# Editing an antibody Fv against a bacterial OB-fold protein

The target was an OB-fold domain-containing protein from a Verrucomicrobiota bacterium, possibly a single domain of a longer chain.

Target sequence: MKAASFAISVALWLLSPALSQAQQPVPVTEAGQHVGQDVLVHGTVENVQLQQDGNLRISFTETNQPDGFSALIVKGTGLDADPRLTFLPKHEMQLQGKVEMDGGRPEIKVTSRDQIVKPPEWQK

Starting antibody Fv: VH: QVQLQQPGAELVKPGASVKMSCKASGYTFTSYFMTWVKQRPGQGLEWIGDINTGDGYTNYNEKFKSKATLTVDTSSSTAYMQLRSLTSEDSAVYYCARELPPRVESDDDLEYWGQGTSVTVSS VL: DIVLTQSPVSLAVSLGQRATISCRASESLSDDEDQHMYWYQQKPGQAPKLLIYRTSNLQSGIPARFSGSGSRTDFTLTIHPVEADDVATYYCQQWSPSSATFGGGTKLEIK

This is the structural model for those sequences.
Amino acid sequence: MKAASFAISVALWLLSPALSQAQQPVPVTEAGQHVGQDVLVHGTVENVQLQQDGNLRISFTETNQPDGFSALIVKGTGLDADPRLTFLPKHEMQLQGKVEMDGGRPEIKVTSRDQIVKPPEWQK
Amino acid sequence: QVQLQQPGAELVKPGASVKMSCKASGYTFTSYFMTWVKQRPGQGLEWIGDINTGDGYTNYNEKFKSKATLTVDTSSSTAYMQLRSLTSEDSAVYYCARELPPRVESDDDLEYWGQGTSVTVSS
Amino acid sequence: DIVLTQSPVSLAVSLGQRATISCRASESLSDDEDQHMYWYQQKPGQAPKLLIYRTSNLQSGIPARFSGSGSRTDFTLTIHPVEADDVATYYCQQWSPSSATFGGGTKLEIK
């Protein structure tokens, strides 16, 4: 499992891998620089808002403007039903996913629990 | 119209396991978490855990991690709880309940409870 | 785990009067204040029924004579005016990201 550990010890941009990785988080303020790429982002949640289509949008304090990065929890996956989402505001989280543009706004669509890397209070 | 149907009673022997069902109807099963609650006779309520019906992810009260297993079958809109290594302390009524979503926007989002399954553990 | 202490354990109230049930948490429930306290009514032989969610929100279909309030560690369910149909046991429940716990219950009777 820890092949990334071996890659790390070899200092190994040179050998690489293949591996599970100690991926460094990209701040949500920089997510727009990674459109089309699968990245791990980190930010402080400002709000979770129900959209008209039933998806839930997570806004971040650091990107609190109309074209700022957001995450979209997709309806029907069960993730949108988690009552623990009410605890997110003011807490940090990390999300893994492909950054896409939606109406001029960079976003990551969350369709799998595996994309939620560090929400501290409801993920165990 | 929302219904959570549970079997009324289970009589089981000490040391055995029991798996009980909670069949949902009248709503989209995968749109709400399902919670499970224990109530011993004449006593209050204990939260056992809940399950994301969309992906099967579970959260357990630490007290029940070694006792209960929560699963779902989305094709039949049914949640299950298995209790293992039964003792007399497990004799109780067990409820399933549809949890409120994080945003309650309509009457469709109400919390509903099944009527409970009475488990009796006796030799 | 957060321990919820309900008081009183039982009370008797005349029809038309006010019933007040207290729930005290052993630690503050969240940084966001007054969230995540729930109140249930349970009649003998029945499943619990949710009355109030997230401290003060009345579930649809529940009479407006039920109300909830409080924050941090001190929460209250108020029933005013009390009616005969309100004879039941009432439970508070907190919900945190890692756990949920219930109070010990308060039995309401009509005097």

The site centred on the largely helical stretch from L79 to F87, with R113, W122 and the strand residues V48 and L50 nearby. Numbering runs sequentially along each chain. Antibody residues are marked heavy or light, and unmarked residues belong to the target.

All structures and changes in binding were predicted by computation, and none was confirmed by measurement. Each trial was compared with the best design so far, called the parent sequence.

## Trial 1: heavy G54->D, D55->Q and P102->R

The predicted interaction with the target suffered greatly, and no reliable complex emerged. In the parent sequence, heavy D55 in CDR-H2 paired with R113, and heavy P102 in CDR-H3 lay against D80 through P83 and L85. Lost charge pairing, a bulky arginine or the loss of a flexible glycine beside T77 could each have contributed.

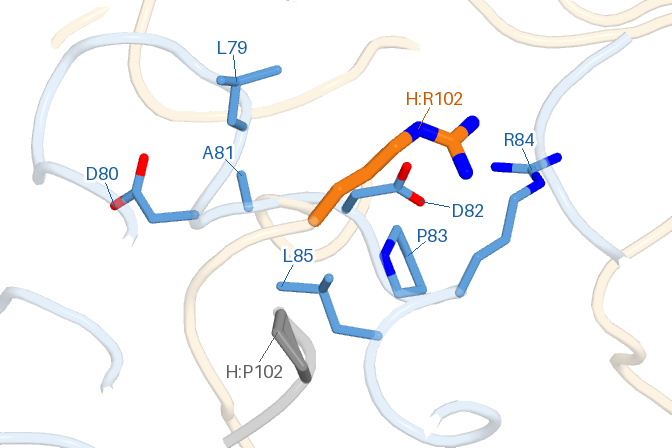
Heavy P102->R is overlaid on the parent pose near target D80 through L85, with the old side chain gray, the new one orange and the target blue. Dashes in these pictures mark polar contacts in a single prediction; some don't hold up in repeat predictions, and the text doesn't count them.

## Trial 2: light W95->I and S99->T

The prediction placed this variant above the parent sequence. In CDR-L3, light W95 had rested on P83 and F87, whereas isoleucine only grazed F87. Neither residue at light 99 held a steady contact, so the contacts did not explain the gain. Both edits were carried forward.

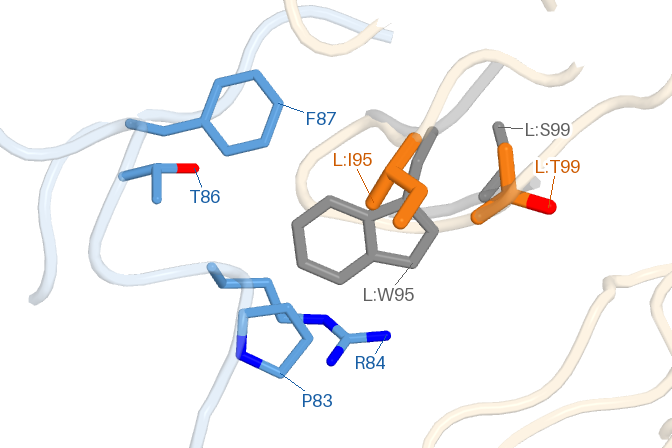
Light W95->I and S99->T are shown with target P83, R84, T86 and F87.

## Trial 3: light D34->H, H36->V and R54->N

Introduced together, these edits were a predicted setback for binding. Light H34 in CDR-L1 gained a hydrogen bond to the T86 backbone and packed against P89. However, valine at light 36 kept only the F87 contact, giving up histidine's packing and hydrogen bond with T86, and light 54 lost its faint touch there. The losses may have outweighed the new bond.

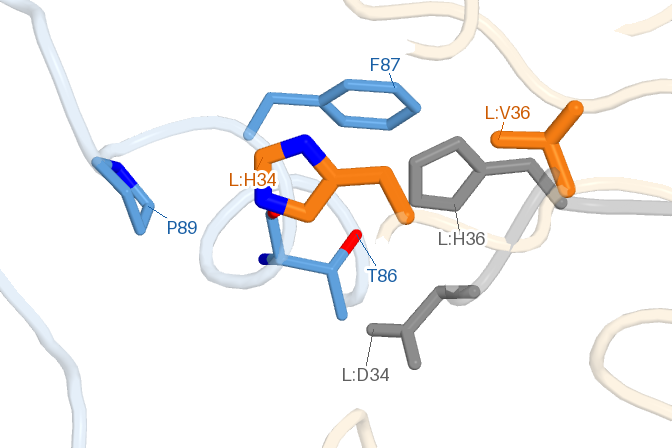
Light H36->V and D34->H appear near target T86, F87 and P89, with the old binder overlaid on the new pose.

## Trial 4: light I95->Y and P97->W

After these edits, predicted affinity was roughly level with the parent sequence. Light Y95 covered P83 and F87. Light W97 kept proline's backbone hydrogen bond to R84 but traded F87 and W122 for packing on R84, L88, R113, I116 and P119. Meanwhile, heavy D55 lost its salt bridge and heavy E105 left L50, perhaps cancelling the gains. Neither edit was kept.

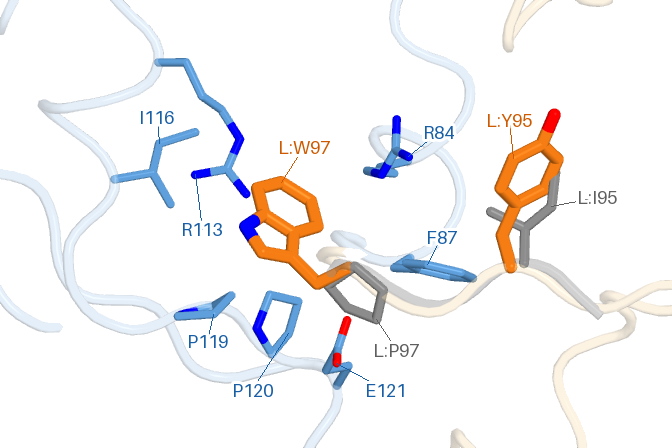
Light P97->W and I95->Y appear near target R84, F87, R113 and I116, with the old binder overlaid on the new pose.

## Trial 5: heavy N52->L, light E27->V and light I95->V

Were the binder to take on these edits, the predicted result would be a large loss of binding. Heavy N52 had packed on G78, while the two light residues had made little or no contact. Leucine may have been ill suited to the polar surroundings of heavy 52, but no dependable pose was available to check this.

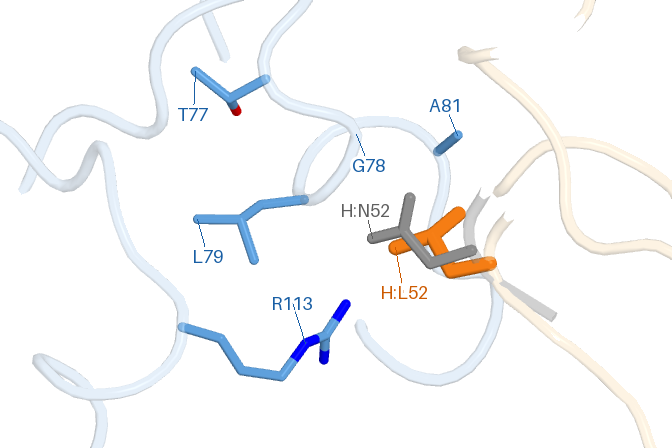
Heavy N52->L is shown with target T77, G78, A81 and R113.

## Trial 6: heavy F33->Y and light H36->Q

The modelled interaction suffered. Heavy Y33 in CDR-H1 kept phenylalanine's packing on A81 through P83 and added a hydrogen bond to R113. Light Q36 still hydrogen-bonded to T86 but no longer packed against it. Elsewhere, light D32 paired with K90, and heavy R103 lost its bond to the V48 backbone. The decline could not be assigned to either edit alone.

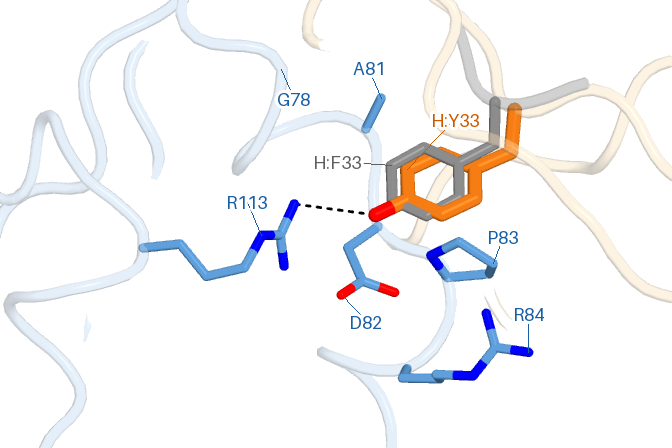
Heavy F33->Y is shown with target A81, D82, P83 and R113.

## Trial 7: heavy N52->D, light D32->S and light I95->L

Computed binding put this variant above the parent sequence. Heavy D52 stayed against G78 and added a salt bridge to R113, a natural partner for a carboxylate. Light S32 packed on F87, where aspartate had only skimmed T86, P89 and K90. Light L95 reached both P83 and F87. Any of these gains could have helped, and all three edits were carried forward.

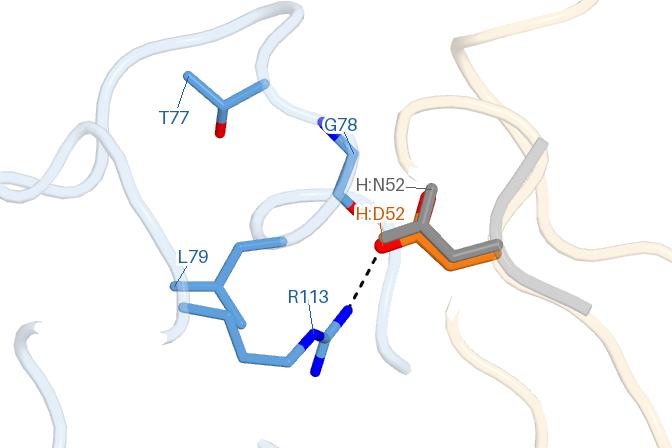
Heavy N52->D is shown with target T77, G78 and R113.

## Trial 8: heavy F33->Y, heavy R103->Y and light S96->E

Introduced into this binder, the set was a predicted improvement. Heavy Y33 retained its packing and now hydrogen-bonded to both D82 and R113. At heavy 103, arginine had bonded to the V48 backbone and touched L50, whereas tyrosine spread across V48, L50, L56 and T86, a largely nonpolar patch suited to a ring. Light 96 remained marginal.

All three edits were kept. Heavy F33->Y had also appeared in trial 6, showing that one edit could belong to both a losing and a winning combination.

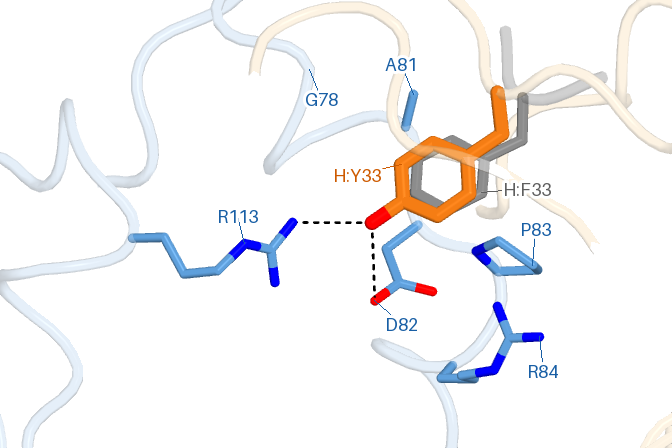
Heavy F33->Y is shown with target G78, A81 through R84, and R113.

## Trial 9: heavy Y103->L and light L95->W

After these edits, the binder showed a large predicted loss in affinity and had no credible pose. The changes removed the ring from the V48 patch and put a much larger side chain where light L95 met P83. Tryptophan had been accommodated there in the starting design, so its size alone was not a sufficient explanation.

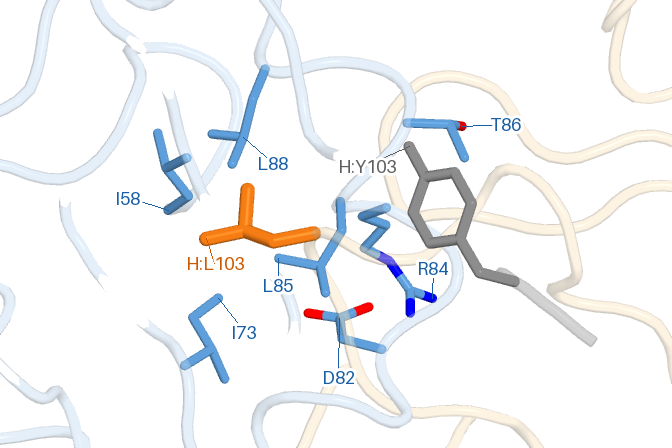
Heavy Y103->L is overlaid on the parent pose near target L85, T86 and L88.

## Trial 10: light S32->D and P97->W

Adopting this pair was predicted to cost a great deal of binding, and no convincing complex formed. By now, light S32 hydrogen-bonded to the side chain and backbone of T86, and light P97 still lay on F87 and W122. Both replacements had been tolerated in earlier backgrounds, suggesting that the fit had become more demanding.

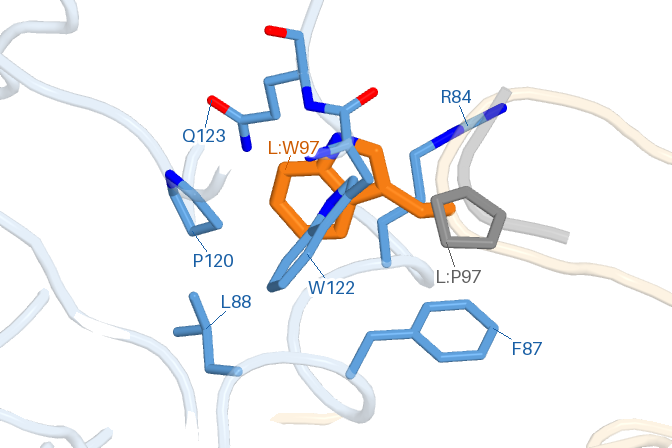
Light P97->W is overlaid on the parent pose near target R84, F87 and W122.

## Trial 11: heavy Y103->L and light H36->K

The predicted interaction suffered severely, leaving no trustworthy pose. Along with the tyrosine on the V48 patch, the variant gave up light H36, which packed on P83 and F87 and hydrogen-bonded to T86. A flexible, charged lysine was probably a poor substitute for that compact ring, though its effect was not isolated.

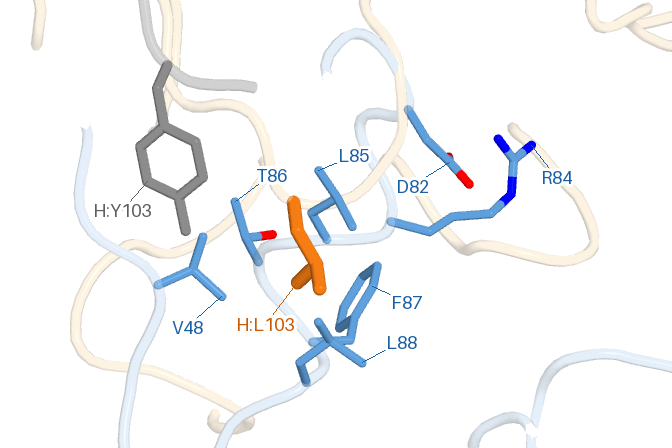
Heavy Y103->L is overlaid on the parent pose near target V48, L85, T86 and F87.

## Trial 12: heavy Y33->F, heavy Y103->F and light E33->I

The prediction placed this variant far below the parent sequence, with its pose unresolved. Both rings remained but lost their hydroxyls, including the one through which heavy Y33 bonded to D82 and R113. Light E33 had only brushed V48 and T86. The hydroxyls may have mattered, although earlier designs had docked with heavy F33.

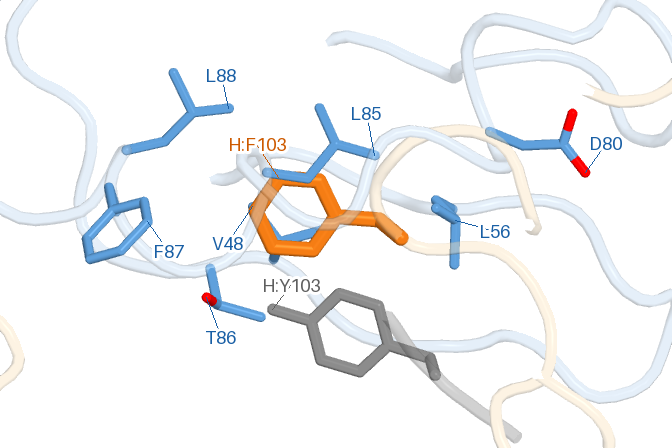
Heavy Y103->F is overlaid on the parent pose near target V48, L56 and T86.

## Trial 13: heavy G54->D, heavy N59->S and light S98->P

Together, these edits were a major predicted setback and gave no reliable complex. Heavy N59 had packed on R84, heavy G54 had grazed T77, and light S98 had made no lasting contact. Serine shortened the reach toward R84, while replacing glycine or adding proline could have distorted a loop. Heavy G54->D had also featured in trial 1, making it a suspect.

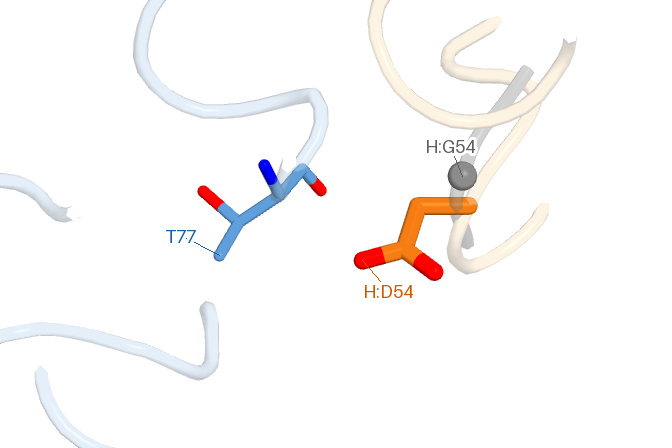
Heavy G54->D is overlaid on the parent pose beside target T77.

## Trial 14: heavy D55->N, heavy Y103->R and light L95->G

After these edits, predicted affinity fell far below that of the parent sequence. Neutral heavy N55 lost the salt bridge to R113. Heavy R103 regained the V48 backbone bond but lacked tyrosine's broad packing, and light G95 left P83. Heavy Y33 also lost its bond to D82, and light P97 its bond to R84. Despite a few new contacts, several anchors appeared to have loosened at once.

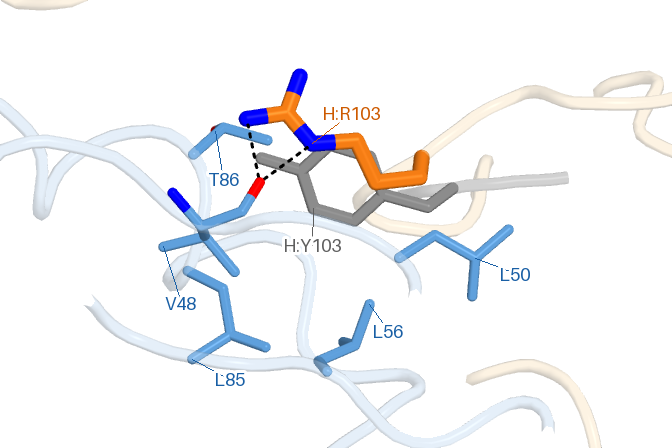
Heavy Y103->R is shown with target V48, L50, L56 and T86.

## Trial 15: heavy Y32->A and Y103->A

Were the binder to carry both alanines, a loss of binding would be expected. Heavy 32 only grazed A81 either way. Heavy A103 reached L50 but not V48, L56 or T86, and light S30 and S32 came away from F87. Reduced packing plausibly explained the decline. It was milder than in the trials with leucine or phenylalanine at heavy 103, so their accompanying edits may have mattered considerably.

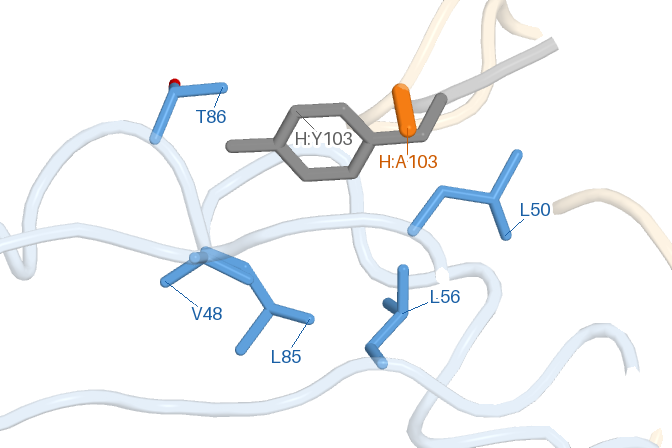
Heavy Y103->A is shown with target V48, L50, L56 and T86.

## What the predictions favor

The best design came from trial 8 and was predicted to bind far better than the start, with a confidently modelled interface. It carried heavy F33->Y, N52->D and R103->Y, and light D32->S, W95->L, S96->E and S99->T.

Final sequence: VH: QVQLQQPGAELVKPGASVKMSCKASGYTFTSYYMTWVKQRPGQGLEWIGDIDTGDGYTNYNEKFKSKATLTVDTSSSTAYMQLRSLTSEDSAVYYCARELPPYVESDDDLEYWGQGTSVTVSS VL: DIVLTQSPVSLAVSLGQRATISCRASESLSDSEDQHMYWYQQKPGQAPKLLIYRTSNLQSGIPARFSGSGSRTDFTLTIHPVEADDVATYYCQQLEPSTATFGGGTKLEIK

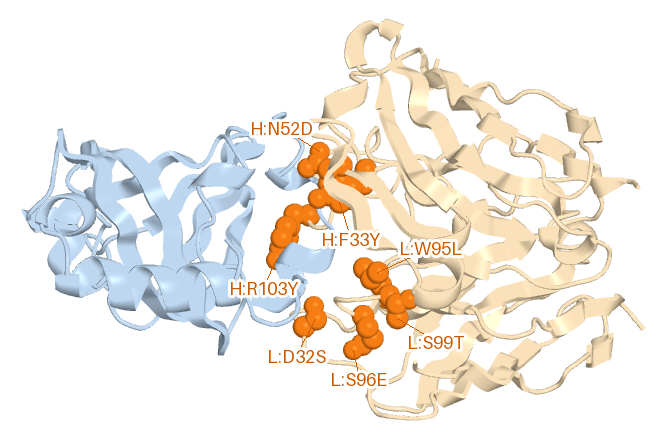
The final complex shows the target in pale blue, the binder in pale orange and the changed side chains as orange spheres.

Because edits always came in groups, preferences at single positions remained inferences. The predictions favored acidic side chains facing the target's arginines, with heavy D50 at R84 and heavy D52 and D55 at R113. They also favored two tyrosines: heavy Y33, to pack on A81 through P83 while hydrogen-bonding, and heavy Y103, to cover V48, L50 and L56.

Around P83, T86 and F87, the preferred residues were a small polar serine at light 32, a hydrogen-bonding histidine ring at light 36 and a mid-sized aliphatic leucine at light 95. Compact prolines at heavy 102 and light 97 completed the packing.

The changes to avoid were neutralizing heavy D55, placing aspartate at heavy 54, and replacing light H36 or heavy Y103. Every variant that did any of these was predicted to bind less well than its parent sequence.